Researcher: Which surface of Xanthomonas euvesicatoria acylphosphatase does this antibody Fv cover?

The target is: MQAARFVVSGVVQGVWYRASTRQRAVALGLVGHARNQADGSVEVVAAGSAAALDALEAWLWQGPPAATVAAVTRTACAVPPTEDFVTG

The starting design is: VH: EVQLVQSGAEVKKPGESLKISCKGSGYTFTYDLAGWVRQMPGKGLEWMGMIDPGDSETYYSEKFKVQVTISADKSISTAYLQWSSLKASDTAMYYCARWLSYGGRLGFYWGQGTLVTVSS VL: DIVMTQTPLSLSVTPGQPASISCRSSQSLQVGGVNNLLHWYLQKPGQSPQLLIYEASNRASGVPDRFSGSGSGTDFTLKISRVEAEDVGVYYCMQTIQPPYTFGQGTKVEIK

Predicted complex (target, then binder):
């Protein structure tokens, strides 16, 4: 089990980005969270297989139809102490 | 076990307001998404929109965006669908459909439906 | 919006015979190279929809093994190996890859 932290910038708040990320992450078998940041970005922390994390990253560049994604940055992180994927 | 219980059938006149509800019980959720589906008499299923109860962010199908308001009260596990002014064309069955994690699995669960009749 | 197209729109089947329903989407429903966010529901007369198959091929809990789903990407099939009287109703496919979520038009299955 690996974990990664993604920071997503662009027009990504108020466009259903966090809920869509949760939906995709759960479909990929990932746990973690998606949260809005004060600077307008969305933080995504996810844990699971390397393949699932790569698939999530690819989707984060697209986002839901209303989003405009400018950048996705990925860093390694600790596995979150959770058995689910939540939005905050 | 898992239950989604909707408020009872409604008979209304055009121009009246209405708020119907969907309460979840019988489980502990880490999180859910609450949606609404319309079925007009003799017709298929139409997804209307949904709400994330955690932050009240909503998504509406374009068809329904200005027709209804979707809201939720996380503290009592209840989602709502509301009209400010009903039309006869709003006569339909309305299903609550919630995307829930239960027993380690994600699934869509359905309420029993609320029949709304708007007679001219 | 993703358009979901079911064929046929109605089906009249002799009890014990197989049935097959097709669902096509206007966009790929595949995630992660293997998961397809396509689901099948049955709405029996007078009831709310019930989940039969999730993610294209997985039977929901309590669903008999005469129901099976297959397909990927844009083309999906629901099969009933031997139709029983309790299987009558309207079958819908639904995509959840992106909002707005959309349903097929429904396939009404009747006993001949």
């Amino acid at each position: 089990m690996q974990a990664a932290r993604f920071v997503v910038s662009g027009v990504v708040q108020g466009v259903w980005y966090r809920a869509s990320t949760r939906q995709r992450a759960v479909a990929l078998g990932l746990v973690g969270h998606a949260r809005n940041q004060a600077d307008g970005s969305v933080e995504v922390v996810a844990a699971g297989s390397a393949a699932a994390l790569d698939a999530l990253e690819a989707w984060l560049w697209q986002g839901p139809p209303a989003a405009t994604v400018a950048a996705v940055t990925r860093t390694a992180c600790a596995v979150p102490p959770t058995e689910d994927f939540v939005t905050g | 076990e898992v239950q989604l219980v909707q408020s009872g059938a409604e008979v209304k006149k055009p121009g009246e307001s209405l708020k119907i509800s969907c309460k979840g019980s019988g489980y502990t959720f880490t999180y859910d998404l609450a949606g609404w589906v319309r079925q007009m008499p003799g017709k298929g299923l139409e997804w209307m929109g949904m709400i994330d109860p955690g932050d009240s962010e909503t998504y509406y199908s374009e068809k329904f965006k200005v027709q209804v308001t979707i809201s939720a009260d996380k503290s009592i596990s209840t989602a709502y669908l509301q009209w400010s002014s009903l039309k006869a064309s709003d006569t339909a069955m309305y299903y609550c459909a919630r995307w829930l994690s239960y027993g380690g699995r994600l699934g869509f669960y359905w309420g029993q439906g609320t029949l709304v009749t708007v007679s001219s | 919006d993703i358009v979901m197209t079911q064929t046929p729109l109605s089906l009249s089947v002799t009890p014990g015979q197989p049935a097959s329903i097709s669902c096509r989407s206007s966009q790929s429903l595949q995630v992660g190279g293997v998961n397809n966010l396509l689901h099948w529901y049955l709405q029996k007369p007078g009831q709310s929809p019930q989940l039969l198959i999730y993610e294209a091929s997985n039977r929901a809990s309590g669903v008999p093994d005469r129901f099976s789903g297959s397909g990927s990407g844009t083309d999906f099939t629901l099969k009933i190996s031997r139709v029983e009287a309790e299987d009558v109703g309207v079958y819908y496919c639904m995509q959840t890859i992106q909002p707005p979520y959309t349903f097929g038009q429904g396939t009404k299955v009747e006993i001949k």

Modeller: It covers the helix from Tyr17 to Leu28, the preceding loop with Trp16, and the stretch around Asp84 and Thr87. Every structure and binding verdict here comes from computation, not experiment. H: and L: mark the binder's heavy and light chains, each numbered sequentially, and unprefixed residues are the target's. Each mutant is compared with the template, the best design so far.

Researcher: What happens to binding if we go with H:L33Q, L:L37V and L:Y101Q?

Modeller: Predicted binding is roughly unchanged, so the template stays. H:Gln33 gains a hydrogen bond to the Ala19 backbone, but the shorter L:Val37 lets go of Ala27, and L:Gln101 loses the tyrosine's hydrogen bond and packing with Gln23. Gains and losses may cancel.

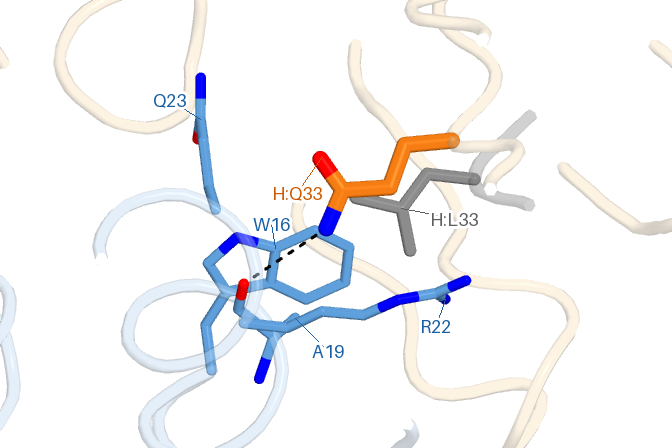
H:L33Q is shown near Ala19 and Arg22, with the old side chain gray, the new one orange and target residues blue. In every panel, a dashed line is a polar contact in that particular model; the text counts only contacts that most of the models share.

Researcher: Is binding preserved in the mutant with H:Y31L and H:M50V?

Modeller: No, it's predicted to be reduced, and both are dropped. In the template, H:Tyr31 lies against Arg22 and H:Met50 against Trp16. Smaller side chains might fall short of those partners, but the mutant has no reliable pose to check.

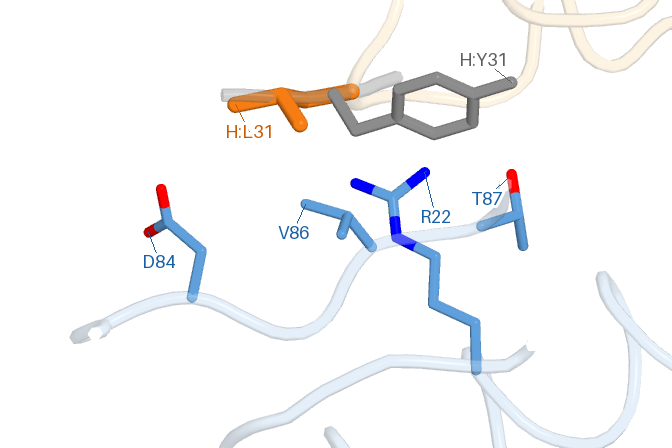
H:Y31L is shown with Arg22, Asp84, Val86 and Thr87.

Researcher: I'd welcome your opinion on whether L:Y101L pushes affinity up or down.

Modeller: Neither direction, by the prediction, so the template stands. Leucine cannot make the tyrosine's hydrogen bond to Gln23 and meets Trp16 instead. The binder shifts, gaining salt bridges from H:Asp32 to Arg22 and H:Asp52 to Arg18, which may offset H:Asp52 leaving Trp16 and Thr87.

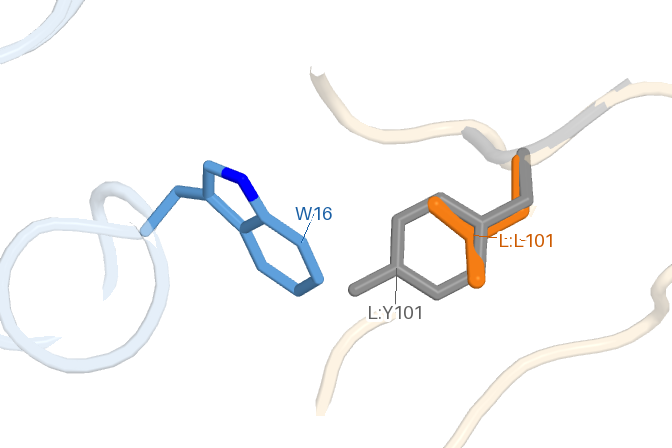
L:Y101L is shown beside Trp16, with the old binder laid onto the new pose.

Researcher: Is the mutant with H:G54S, H:L106Q and L:I97L worth pursuing?

Modeller: Yes, it's predicted to bind slightly better and becomes the template. H:Ser54 brushes Arg18 and Thr87, where glycine had no stable contact, and H:Leu33 settles against Ala19. Yet H:Gln106 loosens the hold on Val26, as L:Leu97 does on Arg24, so the contacts don't clearly explain the gain.

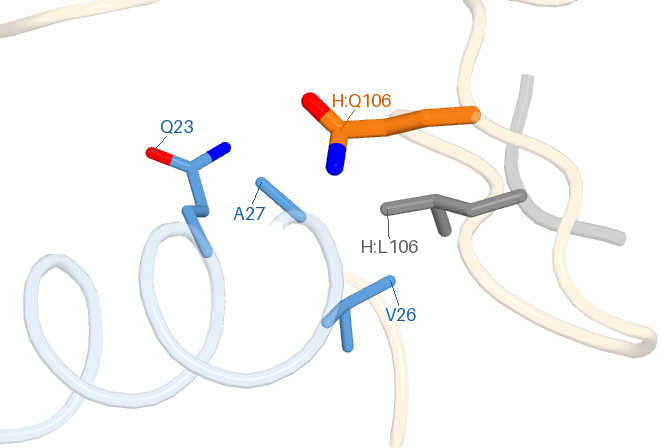
H:L106Q is shown with Gln23, Val26 and Ala27.

Researcher: Is binding diminished with H:P53M and H:Y102K?

Modeller: No, modelled binding is greatly enhanced, and both carry forward. Neither old residue engaged the target. H:Met53 still doesn't, and H:Lys102 only grazes Asp84. Nearby, hydrogen bonds form from H:Thr30 to Asp84 and H:Ser54 to Thr87. Removing proline may let its loop adjust, and lysine may suit the acidic patch, but their effects aren't separated.

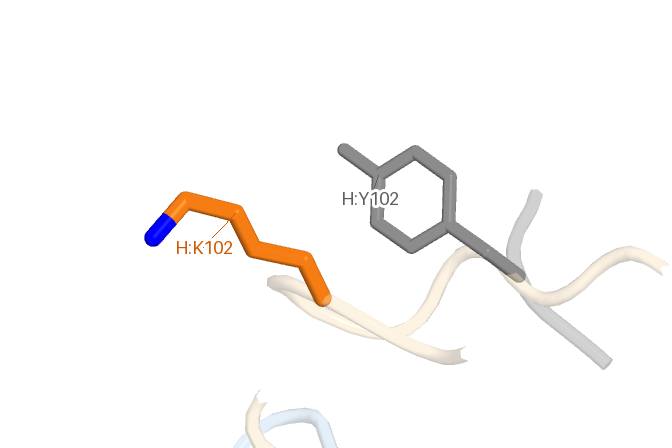
H:Y102K is shown with the old binder laid onto the new pose and no target residue close enough to draw.

Researcher: What happens to binding with H:W99L?

Modeller: It improves greatly in the prediction, giving a new template. The tryptophan only skimmed Gln23, and leucine is similarly light against Arg22 and Gln23. Meanwhile H:Thr30 packs against Asp84, and Gln23 trades a hydrogen bond with L:Tyr101 for one with the L:Thr96 backbone. I infer that removing the bulky ring helps neighbouring loops settle.

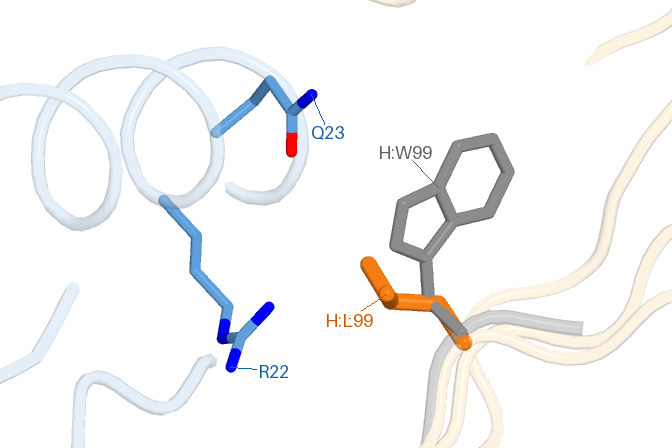
H:W99L is shown with Arg22 and Gln23.

Researcher: Is binding preserved with H:S54D and H:Q106E?

Modeller: No, predicted binding falls sharply, and neither is kept. H:Glu106 turns glutamine's hydrogen bond with Arg22 into a salt bridge, but H:Asp54 loses serine's hydrogen bond to Thr87. H:Ser101 also loses its bonds to Arg22 and Asp84. The new charge pair apparently cannot cover those losses.

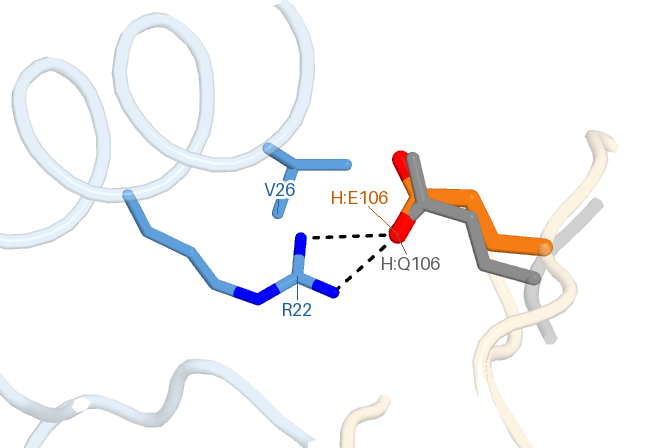
H:Q106E is shown with Arg22 and Val26.

Researcher: Do you think H:I51P with L:L37F pushes affinity up or down?

Modeller: Far down, as computed, so the template stays. H:Ile51 was marginal against Trp16, while L:Leu37 rested on Ala27. Proline could distort the antibody's strand, or phenylalanine could crowd the target helix, but without a trustworthy mutant pose both are guesses.

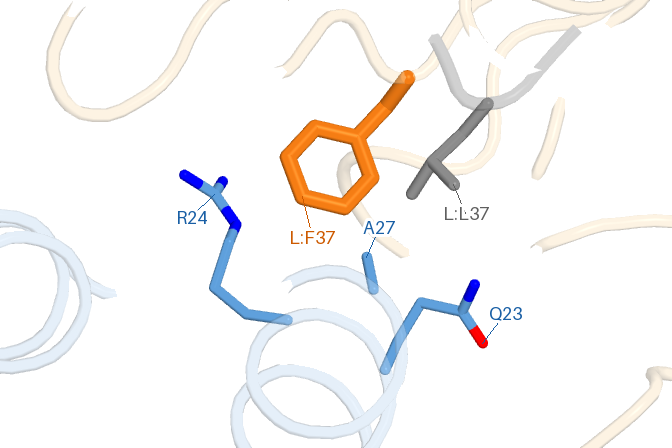
L:L37F is shown with Gln23, Arg24 and Ala27.

Researcher: Is the mutant with H:Q106E and L:P99Y worth pursuing?

Modeller: Not for binding, which is predicted to be about the same, so neither is adopted. H:Glu106 again forms a salt bridge with Arg22, and L:Tyr99 keeps proline's Trp16 contact while adding Ser20. However, H:Ser101 loses its bond to Asp84. This points toward H:S54D in the earlier sharp drop, unless the tyrosine masks a cost of glutamate.

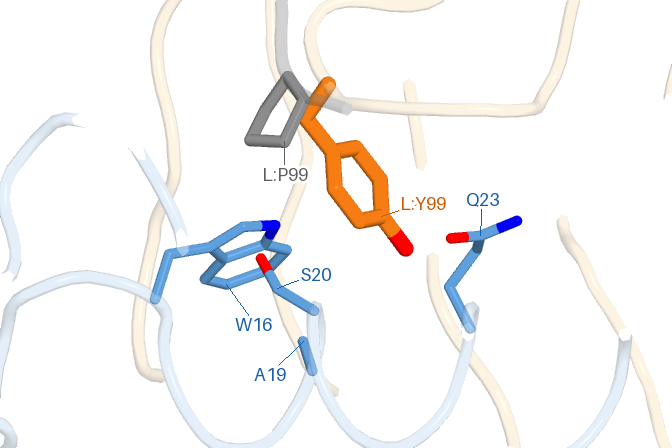
L:P99Y is shown with Trp16, Ala19, Ser20 and Gln23.

Researcher: Is binding diminished with H:G107R and L:P99A?

Modeller: No, it's predicted to be enhanced, and this becomes the template. H:Arg107, like the glycine, makes no lasting target contact, and L:Ala99 touches Trp16 less than proline did. Neighbouring L:Gln98 now reaches Pro65, perhaps because its loop is freer, though neither replacement can be credited alone.

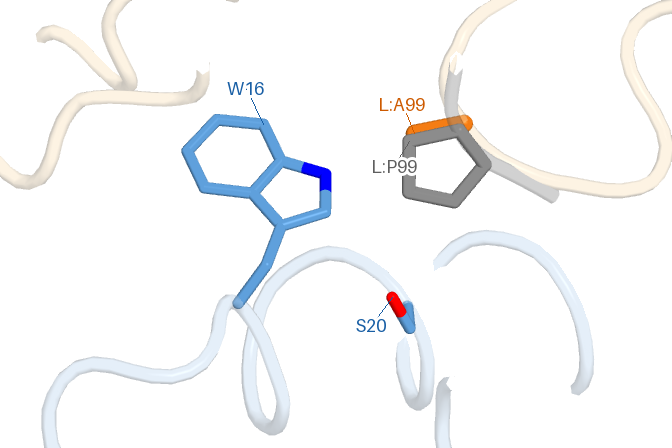
L:P99A is shown with Trp16 and Ser20.

Researcher: What happens if we go with H:S54D and H:Q106L?

Modeller: Modelled binding gets much weaker, and both are discarded. H:Asp54 gives up serine's hydrogen bonds to the side chain and backbone of Thr87. H:Leu106 keeps Val26 and adds Gln23, but cannot hydrogen-bond to Arg22. Both mutants carrying H:S54D fare badly, suggesting that a carboxylate suits this spot poorly, although it is never tested alone.

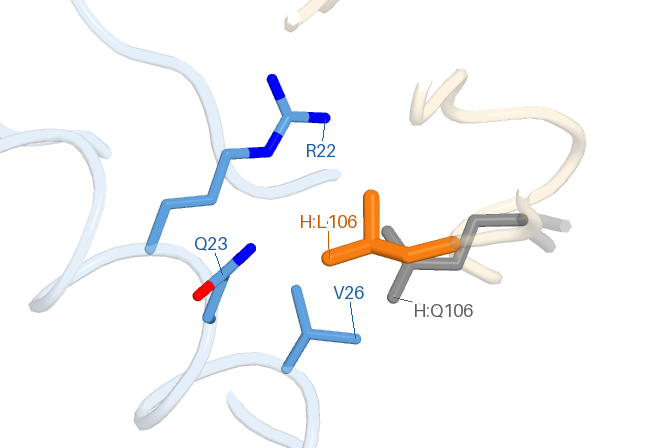
H:Q106L is shown with Arg22, Gln23 and Val26.

Researcher: Is binding preserved in the L:N35W mutant?

Modeller: No, it's computed to be reduced, so asparagine stays. Tryptophan retains the hydrogen bond to the Ala27 backbone and adds packing there. Elsewhere, H:Ser54 loses a bond to Thr87 and L:Gln98 leaves Pro65. Fitting the large ring may nudge the binder away from these distant contacts.

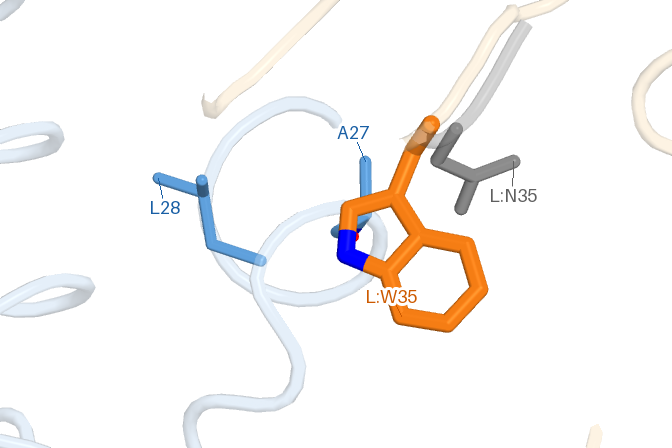
L:N35W is shown with Ala27 and Leu28.

Researcher: Which way would you say H:K102R with L:Q98E pushes affinity?

Modeller: Down, in the prediction, leaving the template as it is. H:Arg102 grazes Asp84 as lysine did, and L:Glu98 still lies against Pro65, so the direct contacts explain little. The cost may lie in rearranged hydrogen bonds: H:Ser101 releases Asp84 and H:Gly104 releases Glu83, while that loop's backbone takes up Asp84.

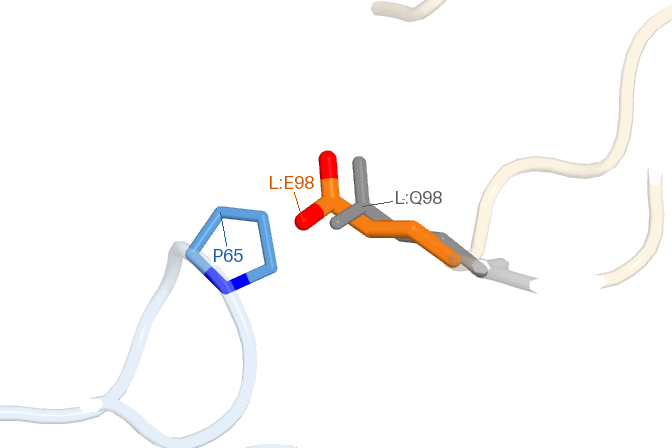
L:Q98E is shown with Pro65.

Researcher: Is the mutant with H:Y31V, H:I51L and H:Y59D worth pursuing?

Modeller: No, it's expected to bind worse and is set aside. H:Val31 keeps Arg22 but swaps Thr87 for Val86, and H:Leu51 remains peripheral to Trp16. H:Asp59 still meets Trp16, though a small charged group probably partners that ring less well than tyrosine. H:Leu33 also leaves Trp16, and H:Ser54 loses a bond to Thr87. The blame can't be apportioned.

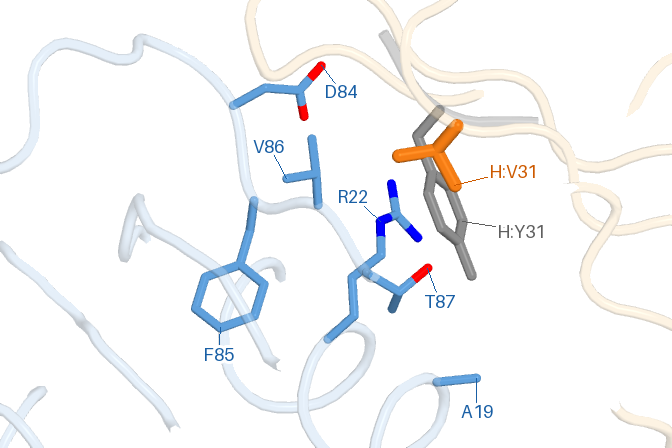
H:Y31V is shown with Arg22, Val86, Thr87 and nearby target residues.

Researcher: Which design is best overall?

Modeller: The template carrying H:P53M, H:G54S, H:W99L, H:Y102K, H:L106Q, H:G107R, L:I97L and L:P99A. It is predicted to bind far better than the start, with a confidently modelled interface.

Its sequence is: VH: EVQLVQSGAEVKKPGESLKISCKGSGYTFTYDLAGWVRQMPGKGLEWMGMIDMSDSETYYSEKFKVQVTISADKSISTAYLQWSSLKASDTAMYYCARLLSKGGRQRFYWGQGTLVTVSS VL: DIVMTQTPLSLSVTPGQPASISCRSSQSLQVGGVNNLLHWYLQKPGQSPQLLIYEASNRASGVPDRFSGSGSGTDFTLKISRVEAEDVGVYYCMQTLQAPYTFGQGTKVEIK

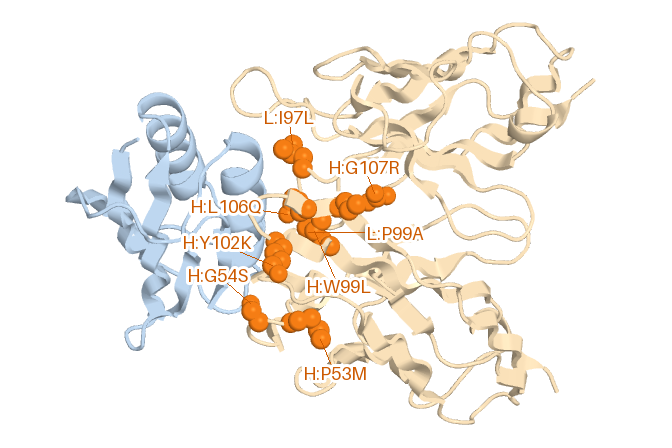
The whole final complex is shown with the target pale blue, the binder pale orange and side chains that differ from the start as orange spheres.

Researcher: What does this target want from a binder?

Modeller: The predictions favor hydrophobic and aromatic side chains around Trp16, supplied by H:Leu33, H:Met50 and H:Tyr59, and acidic ones, H:Asp55 and H:Glu57, opposite Arg18. Beside these they favor neutral hydrogen-bonding groups: H:Ser54 for Thr87, H:Thr30 and H:Ser101 for Asp84, and H:Gln106 for Arg22, which also rests against H:Tyr31. Near the helix's end, modestly sized L:Val31, L:Asn35, L:Leu37 and L:Leu97 cover Arg24, Ala27 and Leu28.

They also reward changes with little direct contact, most clearly H:Leu99 in place of tryptophan. Replacing H:Pro53 and L:Pro99 accompanies gains too, though only in particular combinations. They argue against tryptophan in place of L:Asn35 and, less cleanly, against H:Asp54 or the pairing of H:Pro51 with L:Phe37. Extra packing or a new salt bridge seems to offer little when the hydrogen bonds around Asp84 and Thr87 are disturbed.